User: What surface does this antibody Fv cover on its target, an XRE family transcriptional regulator from Allomeiothermus silvanus, or possibly one domain of it?
Target: MYTMAASAGQIEYHFGKFLRHIREKYKFTQEDVARIIDKSTAYVSNAENGKLGADKIAAIIEAFIDHFLS
Starting design: VH: QVQLVQSGAEVKKPGSSVKVSCKASGGDFRLSPFIWVRQAPGQGLEWMGRIVPVPDITNYAQKFQGRVTITADKSTTTAYMELSSLRSEDTAVYYCARAYLATPGVKLYDWGQGTLVTVSS VL: DIQMTQSPSTLSASVGDRVTITCRASQSISKYLAWYQQKPGKAPKLLIYKASNLQSGVPSRFSGSGSGTEFTLTISSLQPDDFATYYCQQLFNGIHTFGQGTKLEIK

Predicted structure:
Amino acid sequence: MYTMAASAGQIEYHFGKFLRHIREKYKFTQEDVARIIDKSTAYVSNAENGKLGADKIAAIIEAFIDHFLS
Amino acid sequence: QVQLVQSGAEVKKPGSSVKVSCKASGGDFRLSPFIWVRQAPGQGLEWMGRIVPVPDITNYAQKFQGRVTITADKSTTTAYMELSSLRSEDTAVYYCARAYLATPGVKLYDWGQGTLVTVSS
Amino acid sequence: DIQMTQSPSTLSASVGDRVTITCRASQSISKYLAWYQQKPGKAPKLLIYKASNLQSGVPSRFSGSGSGTEFTLTISSLQPDDFATYYCQQLFNGIHTFGQGTKLEIK
Repeated sequence: MYTMAASAGQIEYHFGKFLRHIREKYKFTQEDVARIIDKSTAYVSNAENGKLGADKIAAIIEAFIDHFLS
Repeated sequence: QVQLVQSGAEVKKPGSSVKVSCKASGGDFRLSPFIWVRQAPGQGLEWMGRIVPVPDITNYAQKFQGRVTITADKSTTTAYMELSSLRSEDTAVYYCARAYLATPGVKLYDWGQGTLVTVSS
Repeated sequence: DIQMTQSPSTLSASVGDRVTITCRASQSISKYLAWYQQKPGKAPKLLIYKASNLQSGVPSRFSGSGSGTEFTLTISSLQPDDFATYYCQQLFNGIHTFGQGTKLEIK
């Protein structure tokens, strides 16, 4: 089994890729997500690239699910 | 400031269809989820389905699958619910409701006034 | 579709009472539950979203709690304006279901 202890950057990377995956699956733009969370498009782009803290990326994912998928 | 105005009451024959409109003002229509809920006389609330107008994500209650169609028209900011093969049991008040953004980051929730649909021979 | 069982069906209470209404889901819905108040001839009014968050403009005597499969709506000190029918609504996975409702009546 490939097993690697997650680093802080690795956690942010996986959260960021998941956010990108669900956004693209449902054909939303980064701007659409930015509007829901009252942030810039760049903020969402940074989140998807793992450049925000894990808690911030998780909060964006929760907002996306709560608003669009629930 | 945000309002949902529904089309007027209708009287329909069994076997026909009805299409109720829900005109939205204010908020971001494209990104706002809409739901349709009905209530028969003296009965509880019954969810029929939902839509996010763009990119047009729809979900229907299993009970109505196959005879309900929910759509949205971005150009007129209007959501629609069409129910086919009407029966007397479909006599109800039909509501639309919306979750919307009043300003970036502030989310509100509002209901239309309801539309009475009466199905009788 | 997820089933919601609401109890009690009718609740008689007096002004000033603390009342509790319960909803149970047939499977976990996390915190994706809303509570509504409805008076005769009117559209429902949202009270609580995501199980415990008070909607803007709703009096603080209303509160919600729960997660998973069991949820409660509490009115800490019943007022005359609170006599109405209450509904829970699950919102898990884009499929919604209302409970059957609880009619709150003056004793």

Advisor: It covers a mainly helical patch, running from Y26 to D38 and from E62 to S70, that mixes aromatic, aliphatic and charged side chains. Target residues carry no prefix, while H: and L: mark the binder's heavy and light chains, each numbered sequentially. All structures and binding outcomes here come from computation, and none is a measurement. Each mutant is made from the best design so far, the working design, and judged against it.

User: How does L:G94L compare with the starting design in affinity?

Advisor: It is predicted to fall far short. L:G94, in CDR-L3, forms a backbone-to-backbone hydrogen bond with L69. With leucine, the binder has no reliable modelled placement, so its contacts cannot be read. The close backbone approach may leave little room for a side chain.

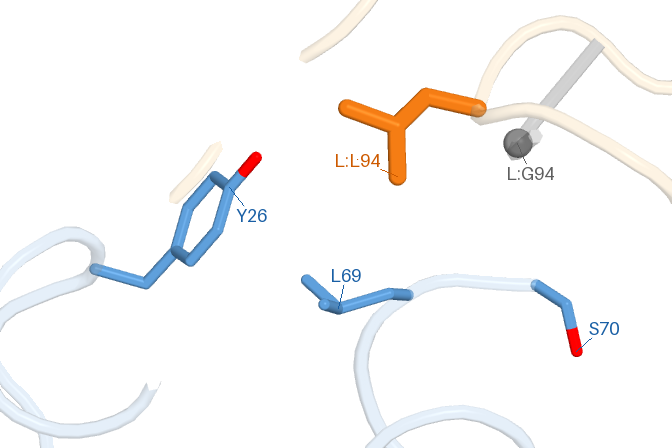
L:G94L near Y26, L69 and S70, with the old side chain in gray, the new in orange and target residues in blue. Here and below, any dashes link polar atoms that lie close in one sampled model; a bond that most other predictions lack is treated as absent in the text.

User: Would H:P55E make the binder hold on more firmly?

Advisor: No, less firmly, by prediction. This CDR-H2 proline rests against K27 and F28, whereas glutamate keeps only K27, without forming a salt bridge. H:V54 picks up F28, but H:I57 loses Y26. A charged group may be a poor fit beside these aromatic rings.

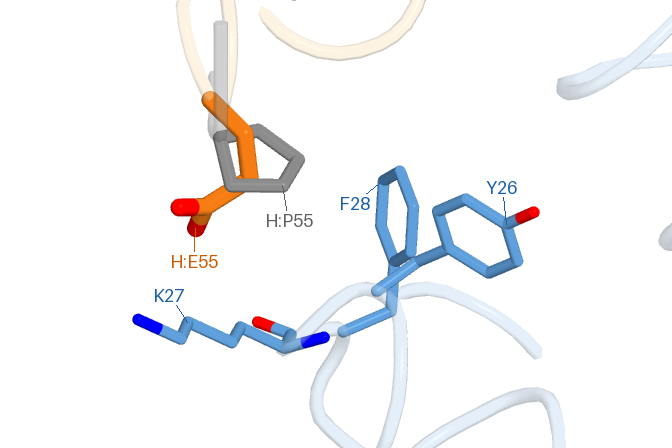
H:P55E beside Y26, K27 and F28.

User: Is the binder worse after H:P104G?

Advisor: Yes, it is expected to bind worse. The CDR-H3 proline lies against D38, and glycine makes no lasting contact with the target. Glycine also frees a backbone that proline restrains, which may make the loop costlier to hold in place.

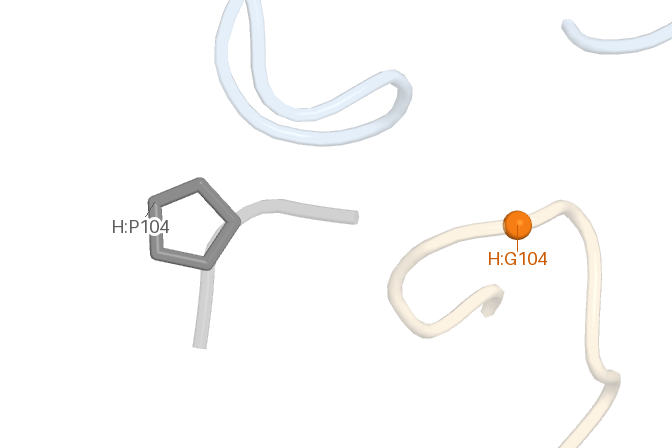
H:P104G, with the old binder laid onto the new pose and no target residue close enough to draw.

User: Where does L:Y32L stand against the working design?

Advisor: Its predicted affinity is far lower. The CDR-L1 tyrosine hydrogen-bonds to D66 and leans against D66 and S70. Leucine, shorter and without a hydroxyl, loses all of this. H:K107 gains contact with D66 and L:H96 bonds to the S70 backbone, but these apparently cannot compensate.

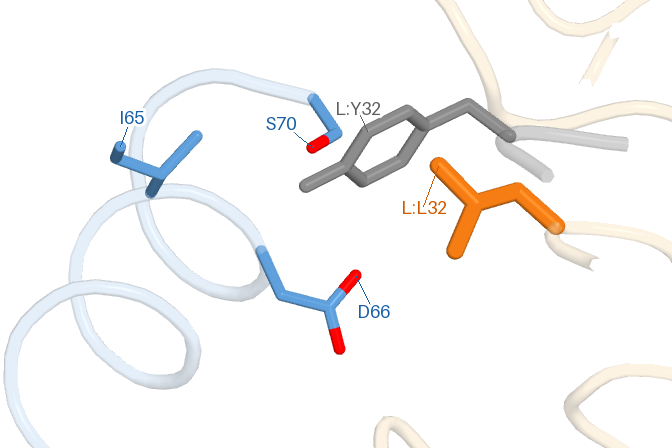
L:Y32L with I65, D66 and S70.

User: Does H:P55N give a firmer hold?

Advisor: Yes, the modelled hold is firmer, and this mutant becomes the working design. Asparagine gives up proline's contact with K27, stays against F28 and adds a hydrogen bond to the Y26 backbone. H:V54 also reaches F28, while H:L31 loses F28 and L:Y32 sits less snugly against D66. A compact, neutral amide plausibly suits this spot because it can bond to the backbone without crowding the rings.

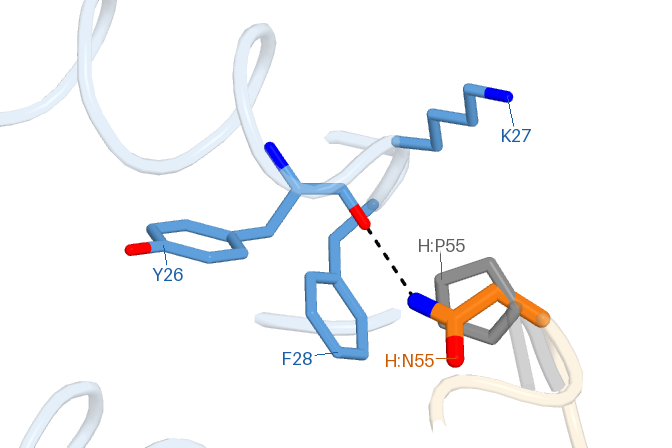
H:P55N beside Y26, K27 and F28.

User: Does H:K107L leave a worse binder?

Advisor: Yes, a far worse one in the prediction. In the working design, this CDR-H3 lysine hydrogen-bonds to the D66 backbone and lies along H67. Leucine cannot donate that bond and has no persistent target contact. The bond between L:G94 and L69 also goes, although L:H96 gains one to the S70 backbone, so the disturbance seems to spread to the light chain.

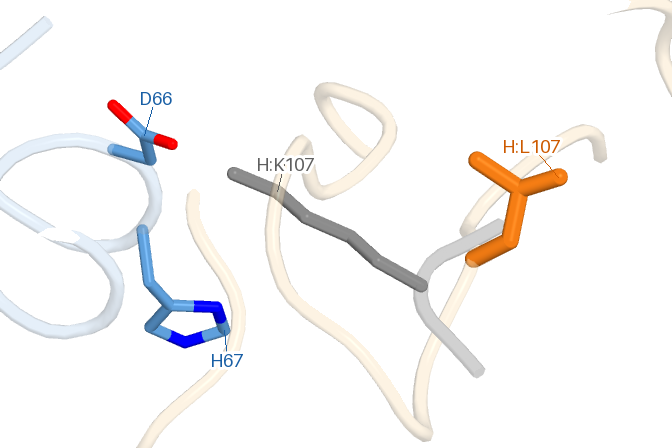
H:K107L near D66 and H67.

User: How does H:P104T measure up?

Advisor: It falls short of the working design in predicted affinity. In this comparison neither proline nor threonine touches the target consistently, so contacts do not explain the loss. Since glycine also does worse, proline may matter mainly for the shape of the loop.

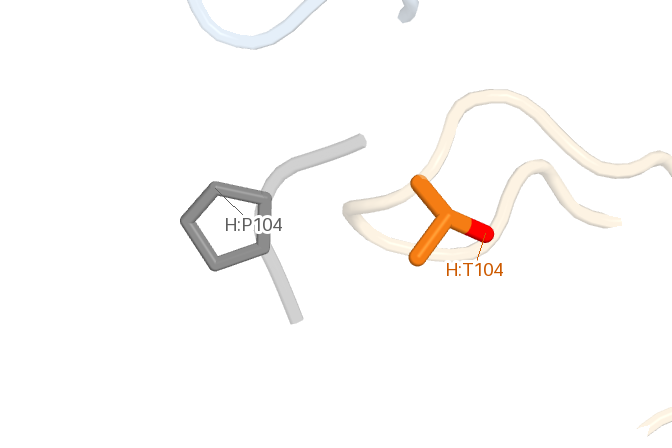
H:P104T, with the old binder laid onto the new pose and no target residue near enough to show.

User: Would the binder grip more tightly with H:L101R?

Advisor: Yes, a tighter grip is predicted, so it joins H:P55N in the working design. The CDR-H3 leucine touches I36 and H67. Arginine leaves H67 but stays against I36 and hydrogen-bonds to its backbone. L:Y32 settles back against D66, while H:K107 loses H67. Arginine offers both a hydrocarbon stem and a polar tip, though the gain could also come from the neighbouring adjustments.

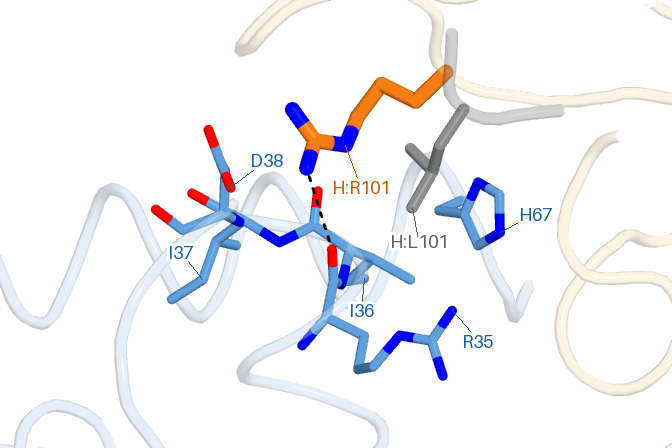
H:L101R with R35, I36, I37, D38 and H67.

User: Is binding any worse with L:L91K?

Advisor: No, it is computed to be about the same, and the working design keeps leucine. Both side chains rest against S70 from CDR-L3, lysine presumably using its long stem. Yet D66 loses its hydrogen bonds with H:K107 and L:Y32 and its salt bridge with L:K50. The contacts do not explain why those losses cost so little.

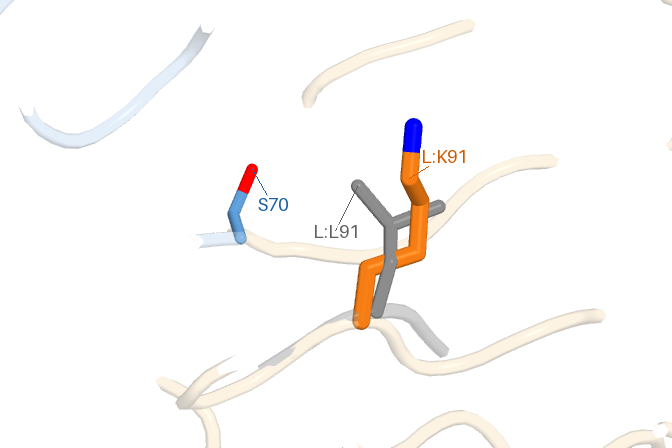
L:L91K next to S70.

User: How does L:L91G compare at that position?

Advisor: It is predicted to bind more weakly. Glycine only grazes S70, and a new hydrogen bond from H:K107 to the S70 backbone does not make up the difference. With leucine and lysine both tolerated, the position seems to need enough side chain to fill the space.

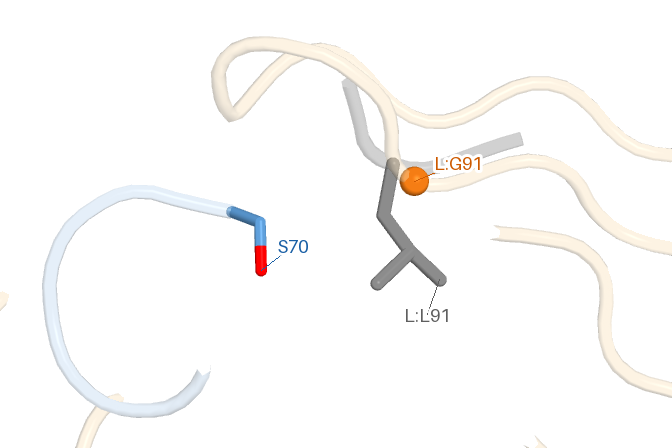
L:L91G next to S70.

User: Does H:R101W hold the target more firmly?

Advisor: No, the computed hold is looser. Arginine's contact with I36 and its bond to that backbone both disappear, and tryptophan merely brushes D66 and H67. The broad, rigid ring probably cannot settle where a flexible chain does.

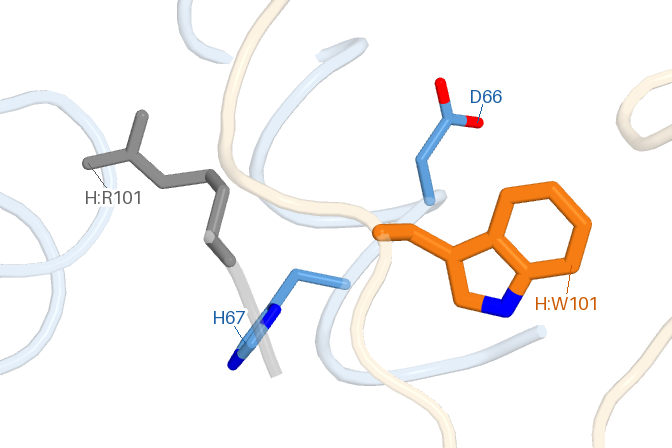
H:R101W near D66 and H67, with the old binder laid onto the new pose.

User: Is H:R101N a worse binder than the working design?

Advisor: No, it is expected to bind about as well, and arginine stays. Asparagine has no stable target contact, and L:L91 loses S70, so the contacts do not account for the tie. It suggests that the bond to I36 is dispensable. Polarity may be what counts here, since hydrophobic leucine and tryptophan both trail arginine.

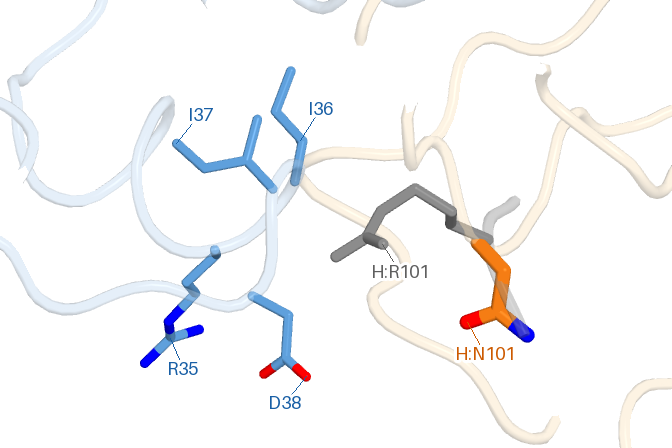
H:R101N with R35, I36, I37 and D38.

User: How does the affinity of H:N55H compare?

Advisor: It is modelled as lower. Histidine stays against F28 and touches K27, but bonds to the backbone of K27 instead of Y26. Meanwhile H:V52 loses F28 and H:I57 loses Y26. The larger ring may displace its neighbours from the aromatic patch.

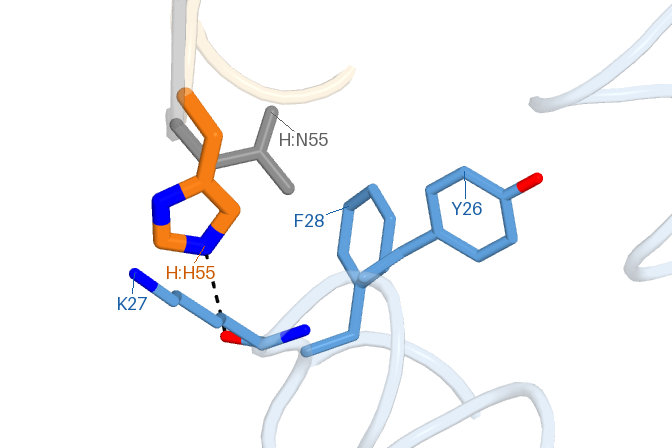
H:N55H beside Y26, K27 and F28.

User: Would H:R30K strengthen the hold?

Advisor: No, the predicted hold is about as firm as before, so the mutation is not carried forward. The CDR-H1 arginine forms a salt bridge with D32 but also sits near the positive R35. Lysine engages neither consistently. Losing an attraction and a repulsion together may roughly cancel out.

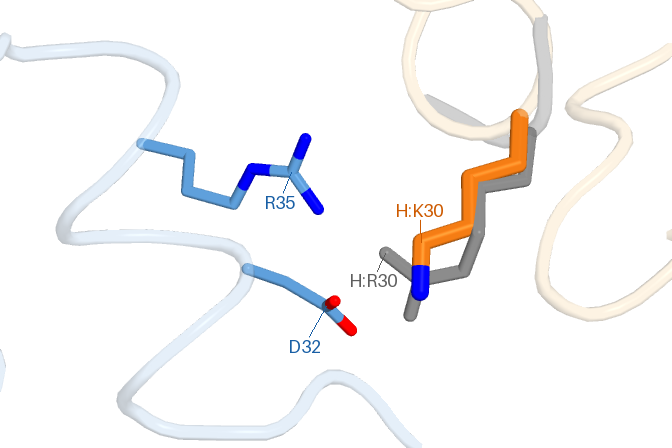
H:R30K near D32 and R35.

User: Does H:N55K make binding worse?

Advisor: Yes, the prediction is worse. Lysine gives up the Y26 backbone bond and the F28 contact, touching only K27, which shares its charge. As with histidine, H:V52 comes off F28 and H:I57 off Y26. Glutamate also does poorly here, so the trouble is probably size or charge in general, whatever its sign.

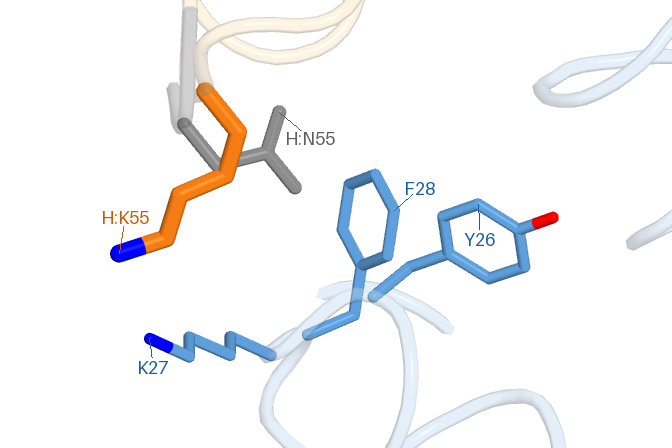
H:N55K beside Y26, K27 and F28.

User: How does H:R30Y fare against the working design?

Advisor: It falls short in computed affinity. Tyrosine replaces the D32 salt bridge with a glancing contact, and L:L91 loses S70. Lysine gives up the same bridge at no clear cost, so the likelier cause is the loss of positive charge or the awkward bulk of the ring.

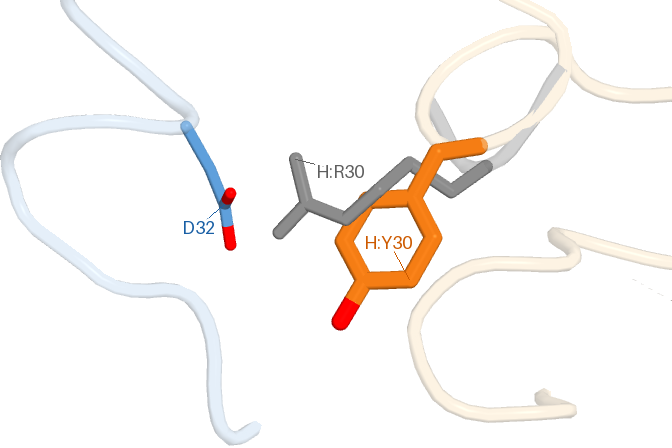
H:R30Y near D32.

User: Would the binder hold on more firmly with L:G94Y?

Advisor: No, far less firmly, according to the prediction. Tyrosine hydrogen-bonds to Y26 and lies against L69, and H:K107 gains a bond to the S70 backbone. However, glycine's backbone bond with L69 is gone, L:Y32 loses its bond and contact with D66, and H:R101 no longer rests on I36. Taken with the leucine mutant, this suggests that bulk here shifts the binder out of position, even when it adds contacts.

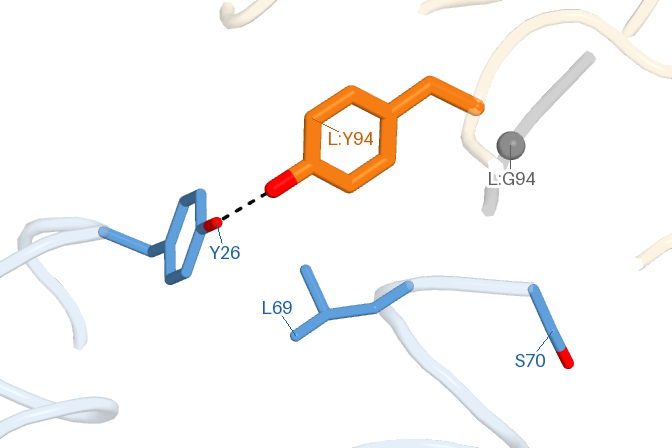
L:G94Y near Y26, L69 and S70.

User: Which design is best overall?

Advisor: The one carrying H:P55N and H:L101R. It is predicted to bind better than the start, and its interface is modelled with confidence.
Final design: VH: QVQLVQSGAEVKKPGSSVKVSCKASGGDFRLSPFIWVRQAPGQGLEWMGRIVPVNDITNYAQKFQGRVTITADKSTTTAYMELSSLRSEDTAVYYCARAYRATPGVKLYDWGQGTLVTVSS VL: DIQMTQSPSTLSASVGDRVTITCRASQSISKYLAWYQQKPGKAPKLLIYKASNLQSGVPSRFSGSGSGTEFTLTISSLQPDDFATYYCQQLFNGIHTFGQGTKLEIK

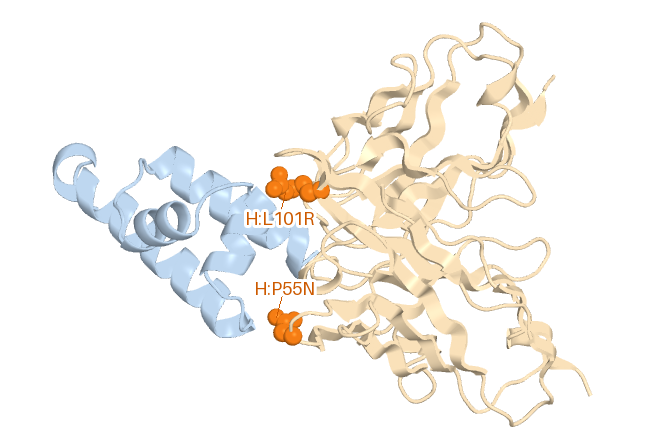
The whole final complex, with the target in pale blue, the binder in pale orange and the side chains that differ from the start as orange spheres.

User: What does this target want from a binder?

Advisor: Around D66 to S70, the predictions most strongly favor keeping glycine at L:94 for a close backbone approach to L69, tyrosine at L:32 to bond with D66, and lysine at H:107 to reach the D66 backbone. L:91 does best with enough side chain to meet S70, either leucine or lysine.

At Y26 and F28, they favor a small, neutral hydrogen-bonding residue at H:55, asparagine, among the hydrophobic H:V52, H:V54 and H:I57. They also favor polar arginine or asparagine at H:101 near I36, proline at H:104, and a flexible positive residue at H:30 near D32.

The modelled interface further includes salt bridges from H:D28 to R35 and from L:K50 to E62 and D66, along with H:L31, H:P33 and H:R50 around H67 and F68, though no mutant tests these positions.

The predictions argue against bulk at L:94, leucine at L:32 or H:107, large or charged residues at H:55, aromatic rings at H:30 or H:101, glycine at L:91, and replacing the proline at H:104.